Designing an antibody Fv against a Desulfovibrio Hpt domain

This site, on an Hpt domain-containing protein from Desulfovibrio, sets a hydrophobic helical surface among lysine, arginine and glutamate side chains. A binder has to cover the nonpolar part while leaving those charges either a partner or access to water. The structures and outcomes described here all come from computation, and none has been checked by experiment.

Target sequence: MHEPITTAWMEEMTVKRPALVARMFAVFLEEEPKRLEAVRKALADGDAETLRFLAHSLKGASAALGAEILRGHCLALEQAAGSGDLTTAPACLLDLERELDRVFGFMRGHLDRAATA

Starting Fv: VH: DVQLQESGPSLVKPSQTLSLTCSVTGDSGFLFFGSWIRKFPGNRLEYMGYVFFSEHTEYNPSLKSRISITRDTSKNQYYLDLNSVTTEDTATYYCANILIDYWGQGTLVTVSA VL: DIVLTQSPATLSVTPGNSVSLSCRASQSINNYVHWYQQKSHESPRLLIKAASKLDSGIPSRFSGSGSGTDFTLSINSVETEDFGMYFCQQDNNELLTFGGGTKLEIK

This is the structural model for those sequences.
Amino acid sequence: MHEPITTAWMEEMTVKRPALVARMFAVFLEEEPKRLEAVRKALADGDAETLRFLAHSLKGASAALGAEILRGHCLALEQAAGSGDLTTAPACLLDLERELDRVFGFMRGHLDRAATA
Amino acid sequence: DVQLQESGPSLVKPSQTLSLTCSVTGDSGFLFFGSWIRKFPGNRLEYMGYVFFSEHTEYNPSLKSRISITRDTSKNQYYLDLNSVTTEDTATYYCANILIDYWGQGTLVTVSA
Amino acid sequence: DIVLTQSPATLSVTPGNSVSLSCRASQSINNYVHWYQQKSHESPRLLIKAASKLDSGIPSRFSGSGSGTDFTLSINSVETEDFGMYFCQQDNNELLTFGGGTKLEIK
């Protein structure tokens, strides 16, 4: 598990839909920080139902973008919220935040290279 | 394996809304969001737009005032609504995944009085 | 919008002969062109991606070349199963577009 987005996903998508990849990354970079803030609030409020829903949504986004490490952290948070076990959720969120930052950096790097091509 | 299947009416009257469903089956979580493409008589293909997992959409500018693409993740479905149709909207409609390498079977929709 | 102009509109060929199909873009699209085949009563099938890369399972008699604005799909020793429509498609900007198609038919 090295790259934030798998090489297989990147190769297939950039060959077939390079302009779409740039649009998908731009949308992700704009919208997912807002979802993360909502995740933080749901955890702080002890709102397990909202937390589960948001984690599930980000898990789906991660799967769609080939972000398999991030998907795994989203699943862990979703499971903690779904079982009502909010004592492990803070650690899950820390792991998720760390990986999401790696994904953001990867996407920004890709967009910078696409802009100079 | 991923399979896409279009469903909806084959005949729509002018000025009505054309509504189609794409049903997705198989192991395709990240392939679930997708596109609508149509083929006119005379073999011209037109990309209509897509819906993304975040409900973000982008539409062909020529259709932007009339088109809506939505999804229901609980049903593994996404939908096309095209408002105010005319006979010029007669076409075979395809749903396809975001990579446009999985296509539905296609459904012919005729717009006629 | 990027316009893709395919020529010829119809190409008649005897099986066993080789053909080339042209796709010309109204502006440079680097190598972001893909080729699809559509047989009667079937959905389009991806053949070539990024101008020259065969998709998985596509016979080696198909090949693609070109960059910038001029692209070619070549079929060496056409087989009877190859007859149908061929479309080029580009994804160099936000609006994905297709060419008008070339019909490959038996001579």

Numbering is sequential along each chain, with no antibody scheme. Binder residues are marked heavy-chain or light-chain, and unmarked residues are the target's. At the outset, heavy-chain F52 and F53 cover the patch around M24, V27, F28 and L65, while CDR-H3 and the light chain surround K16, R17 and P18. Each mutant is made from the best design so far, the working design, and compared with it.

On this prediction, heavy-chain F52→R + L99→I would make binding weaker. The CDR-H2 phenylalanine lies against M24, V27 and L65, and the CDR-H3 leucine against E12, M13 and K16. The mutant cannot be placed reliably. Burying a charge in a hydrophobic patch is a plausible cause, although the two mutations are not separated.

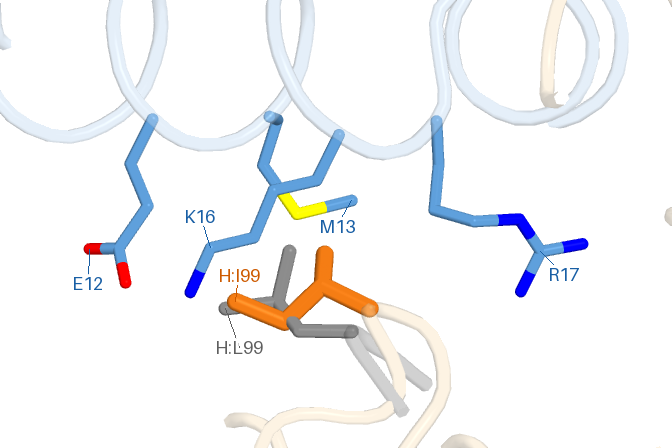
Heavy-chain L99→I, laid onto the earlier pose near target E12, M13, K16 and R17, with the old side chain gray, the new one orange and target residues blue. Only one of the repeated predictions is pictured each time, with dashes for its possible hydrogen bonds; the discussion ignores those that don't recur across predictions.

Light-chain D91→W + E94→W, in CDR-L3, seems to hurt predicted binding. The aspartate forms a salt bridge with R17 and the glutamate rests against R23. With two bulky rings replacing them, no convincing pose emerges.

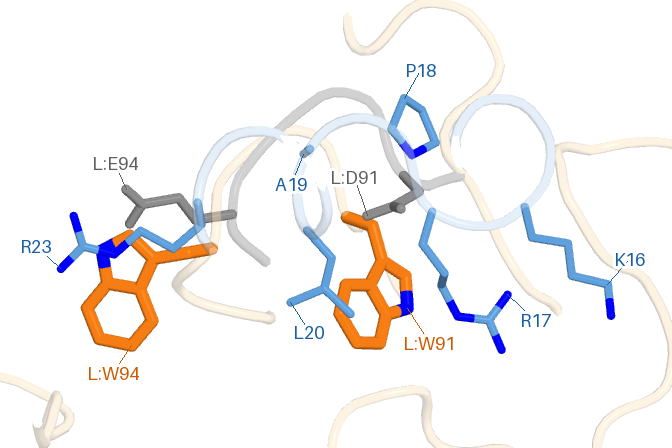
Light-chain D91→W + E94→W beside target K16 through L20 and R23.

With light-chain D91→W alone, modelled binding deteriorates against the working design, and the pose is again uncertain. This tryptophan is therefore enough to do harm. It both removes the R17 salt bridge and adds bulk, and this mutant cannot tell us which matters.

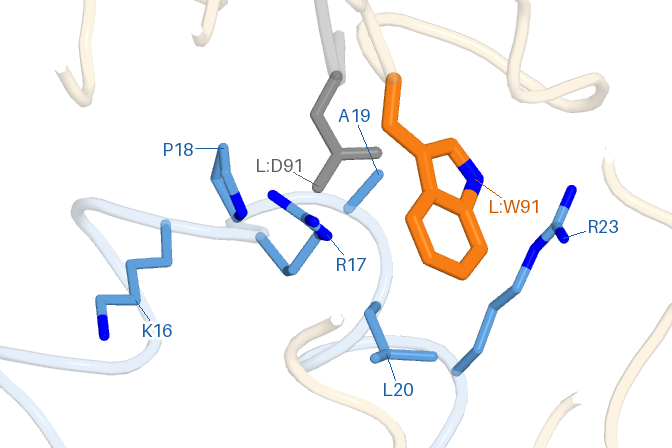
Light-chain D91→W near target K16, R17 and P18.

It seems that heavy-chain F32→H + S54→N is favorable to predicted binding, and both are carried forward. In CDR-H1, the phenylalanine has no steady contact, whereas histidine grazes G60, A63 and A64. In CDR-H2, the serine's hydrogen bond to E31 gives way to light contact with V27, E31, E32 and R35. Heavy-chain L99 also gains packing against R17. These small shifts do not clearly explain the gain.

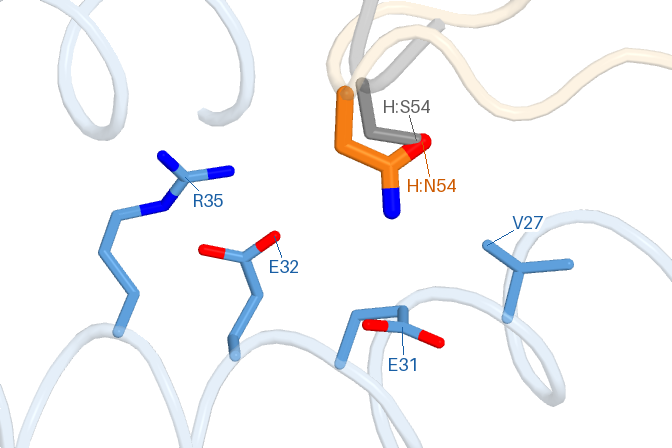
Heavy-chain S54→N among target V27, E31, E32 and R35.

If the binder takes on light-chain V33→L, its engagement with the target is expected to be preserved. Neither side chain at this CDR-L1 position keeps a target contact. Heavy-chain E58 gains packing against R23 while heavy-chain L99 loses it against R17. Valine stays.

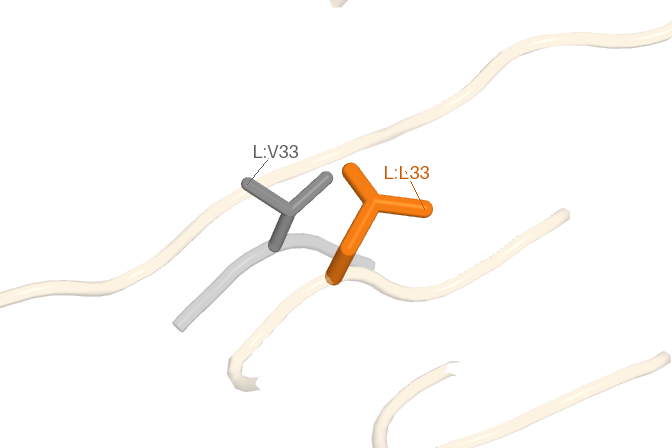
Light-chain V33→L, with no target residue close enough to draw.

Heavy-chain F53→I would, on this prediction, weaken binding. The CDR-H2 ring nestles among F28, A61, A64 and L65, and isoleucine yields no dependable pose. Hydrophobicity alone appears insufficient, perhaps because a shorter, branched side chain cannot span that surface.

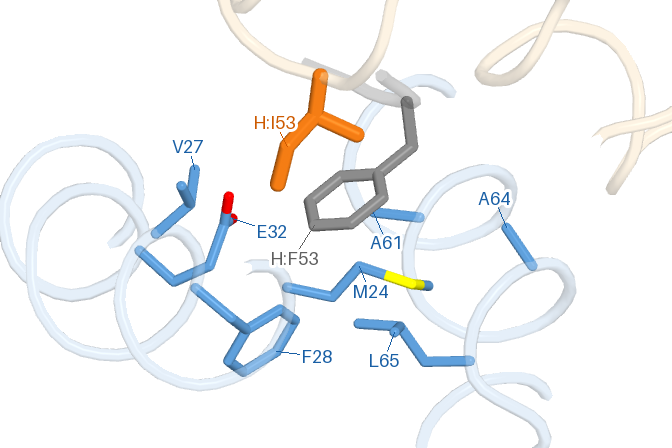
Heavy-chain F53→I facing target M24, F28, A61, A64 and L65.

Light-chain D91→W, now in the updated working design, seems to hurt predicted binding severely. Here the aspartate pairs with both R17 and R23, and the mutant again has no settled pose. The indole may simply be too large for the space beside the R17 loop.

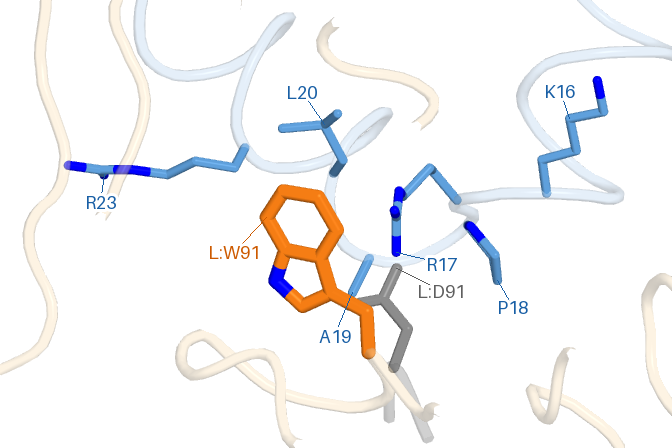
Light-chain D91→W with target R17, R23 and their neighbors.

With heavy-chain I98→W + light-chain N93→G, computed binding deteriorates sharply. The CDR-H3 isoleucine touches L20 and makes a backbone hydrogen bond to R17, while the CDR-L3 asparagine only brushes A19 and R23. The mutant cannot be placed with confidence. I suspect crowding by tryptophan, but glycine could also loosen its loop.

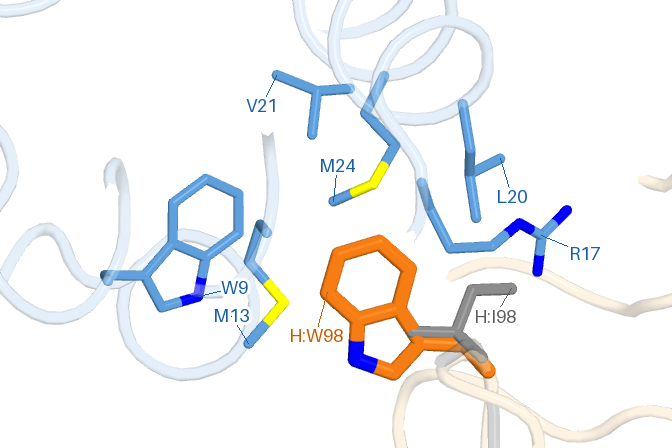
Heavy-chain I98→W among target W9, M13, R17, L20, V21 and M24.

It seems that heavy-chain H32→W, placed in the working design, is unfavorable to modelled binding. Histidine's glancing contacts with G60, A63 and A64 disappear, and tryptophan finds no steady replacement. Like the original phenylalanine, a larger nonpolar ring appears to offer little here.

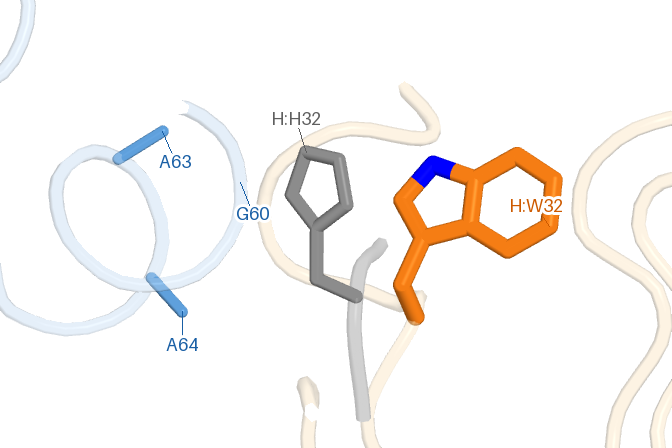
Heavy-chain H32→W near target G60, A63 and A64.

If the binder takes on light-chain E94→L, its engagement is predicted to be enhanced, and leucine joins the working design. By this stage the glutamate has no steady target contact, whereas leucine lies against A19, L20 and R23. Light-chain L96 also picks up packing against R17 as heavy-chain L99 loses it. Despite the nearby arginine, this spot apparently suits a nonpolar residue, which can use the carbon stem of R23.

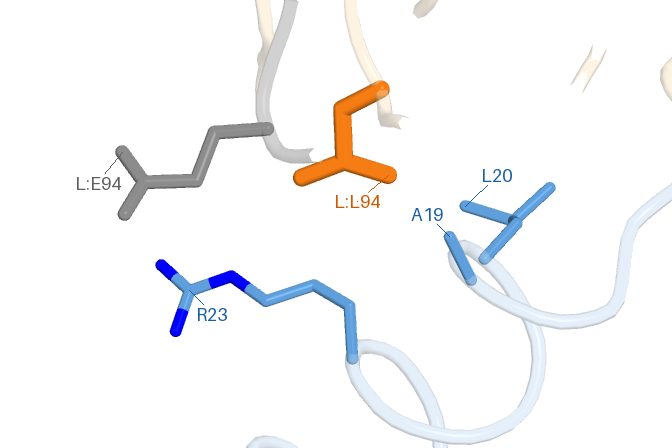
Light-chain E94→L beside target A19, L20 and R23.

On this prediction, heavy-chain L99→I alone would make binding weaker. Isoleucine keeps the contacts with E12, M13 and K16 and adds R17, but the backbone hydrogen bond to K16 is lost. Branching next to the main chain may disturb that bond in this setting.

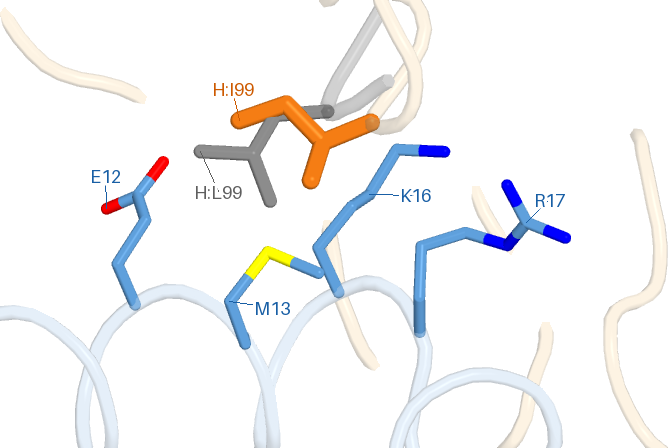
Heavy-chain L99→I against target E12, M13, K16 and R17.

Light-chain D91→G seems to help computed binding and is kept. The R17 salt bridge goes, and glycine only skims K16, R17 and P18. In exchange, light-chain L94 gains a backbone hydrogen bond to R17 and light-chain Y32 reaches V15. Taken with the tryptophan results, this suggests that room matters more than charge here.

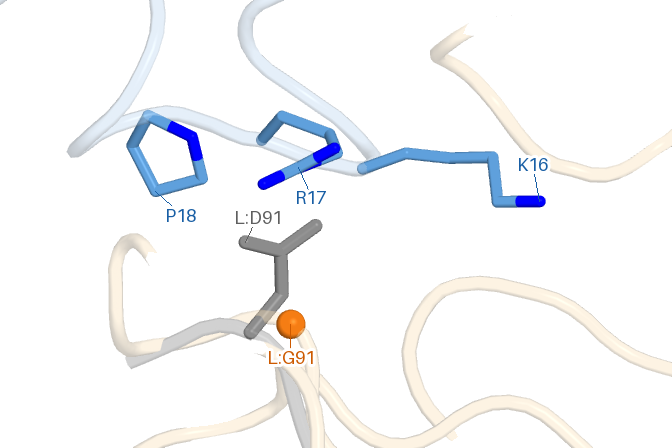
Light-chain D91→G next to target K16, R17 and P18.

With light-chain L94→R + L96→E, predicted binding falls far below that of the working design. These CDR-L3 leucines together cover R17, A19, L20 and R23, and the charged pair gives no reliable pose. Lost nonpolar packing is a likely cause, possibly with repulsion between arginines, but neither mutation can be singled out.

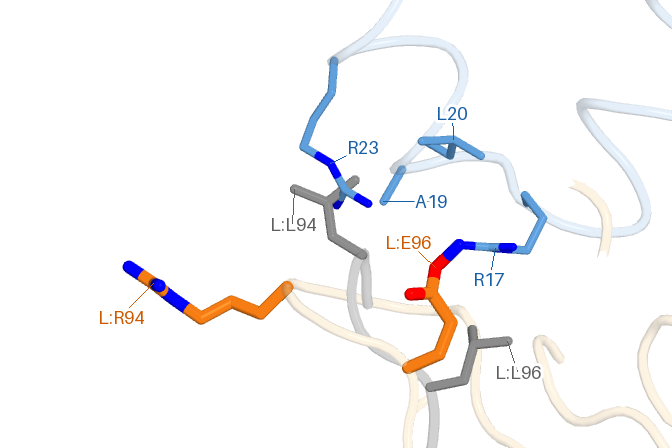
Light-chain L94→R + L96→E near target R17, A19, L20 and R23.

Heavy-chain E58→D + L99→I appears favorable to modelled binding, and both enter the working design. The shorter CDR-H2 acid retains the R23 salt bridge. Isoleucine trades packing against E12 for K16, still touches M13 and R17, and this time preserves the backbone hydrogen bond to K16. Heavy-chain F30, F52 and F53 gain W9, R23 and M24 respectively, while heavy-chain H32 leaves A64 and light-chain H34 loses its bond to the K16 backbone. Since isoleucine alone fared worse earlier, its effect may depend on the accompanying aspartate or on light-chain G91, or the aspartate may outweigh its cost.

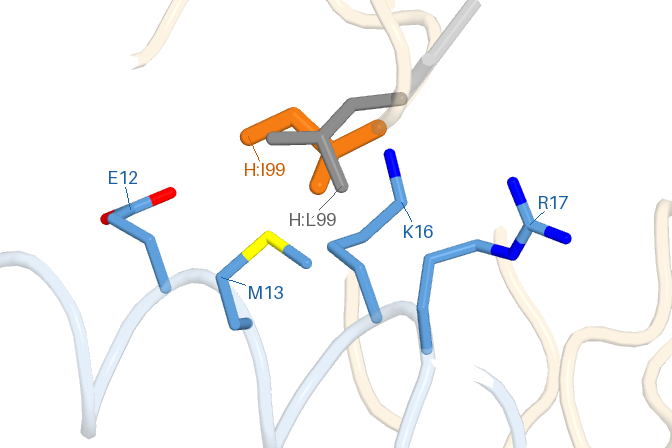
Heavy-chain L99→I alongside target E12, M13, K16 and R17.

If the binder takes on heavy-chain N54→H + light-chain N92→K, its engagement is expected to improve, so both are retained. The heavy-chain asparagine by now hydrogen bonds to E31, E32 and R35. Histidine keeps the latter two bonds and adds packing against R35, S57 and A61, while heavy-chain H32 regains A64 and heavy-chain F52 reaches L20. In CDR-L3, lysine only brushes P18 and A19, as asparagine does. The contacts point toward histidine, a ring that both packs and hydrogen bonds, though its contribution is not isolated.

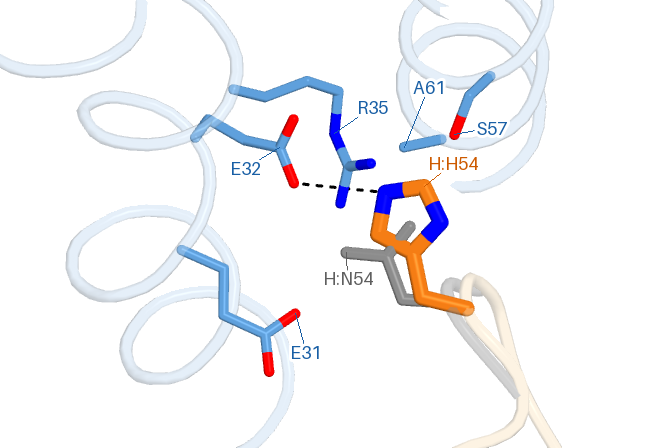
Heavy-chain N54→H among target E31, E32, R35, S57 and A61.

On this prediction, heavy-chain Y50→K + light-chain K92→E would make binding much weaker. The new CDR-H2 lysine touches L20 as tyrosine does, but brings positive charge close to R17. Heavy-chain Y47 loses its hydrogen bond to that arginine, and heavy-chain H32 and F52 lose A64 and L20 respectively. The glutamate slips from P18 and merely grazes A19, so repulsion at R17 is the likelier explanation.

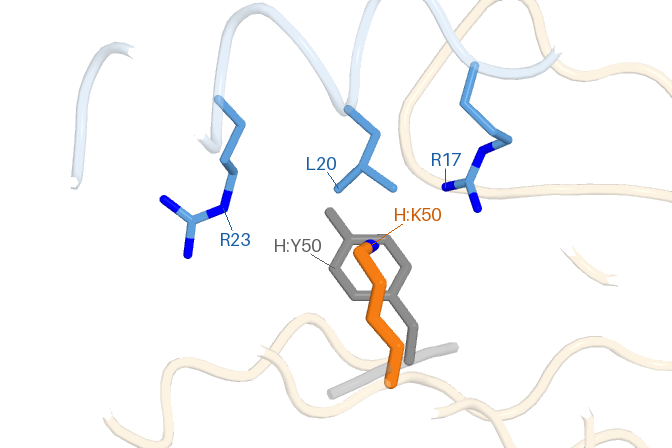
Heavy-chain Y50→K near target R17, L20 and R23.

Heavy-chain H56→K + T57→Q, in CDR-H2, seems to hurt predicted binding. Lysine keeps histidine's contact with V27 but loses its packing and hydrogen bond with E31, despite the complementary charge. Glutamine, like threonine, hardly meets R23. Heavy-chain H54 also shifts its packing from R35 and S57 to V27 and E31, suggesting that the pair unsettles this polar edge.

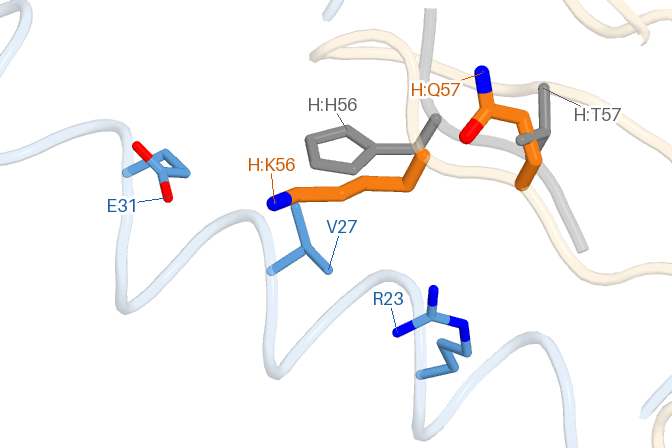
Heavy-chain H56→K + T57→Q beside target R23, V27 and E31.

The best design overall carries heavy-chain F32→H + S54→H + E58→D + L99→I and light-chain D91→G + N92→K + E94→L. It is predicted to bind far better than the starting Fv, with a confidently modelled interface.

Final Fv: VH: DVQLQESGPSLVKPSQTLSLTCSVTGDSGFLHFGSWIRKFPGNRLEYMGYVFFHEHTDYNPSLKSRISITRDTSKNQYYLDLNSVTTEDTATYYCANIIIDYWGQGTLVTVSA VL: DIVLTQSPATLSVTPGNSVSLSCRASQSINNYVHWYQQKSHESPRLLIKAASKLDSGIPSRFSGSGSGTDFTLSINSVETEDFGMYFCQQGKNLLLTFGGGTKLEIK

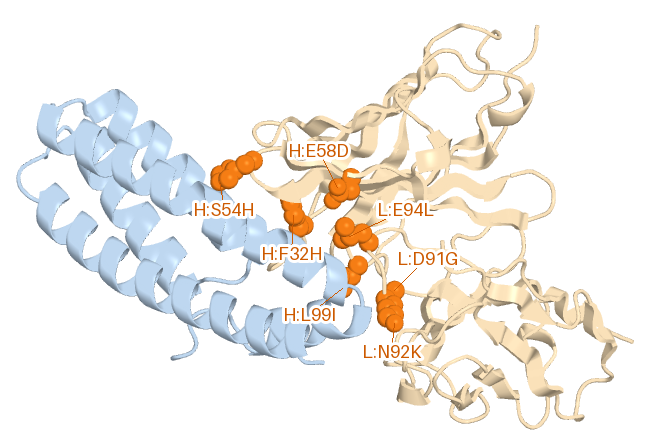
The whole final complex, with the target pale blue, the binder pale orange and side chains that differ from the start as orange spheres.

The predictions favor aromatic residues at heavy-chain 50, 52 and 53, covering the hydrophobic surface from L20 and M24 across to F28 and L65. At its edge, they favor histidines at heavy-chain 54 and 56 to hydrogen bond with E31, E32 and R35, and an acid at heavy-chain 58 for R23. Around K16 and R17, they favor medium aliphatic side chains at heavy-chain 98 and 99 and light-chain 94 and 96, intact backbone hydrogen bonds, and glycine at light-chain 91. They argue against tryptophan beside the R17 loop or at heavy-chain 32, against positive charge near R17, and against putting charged residues where nonpolar ones cover the target.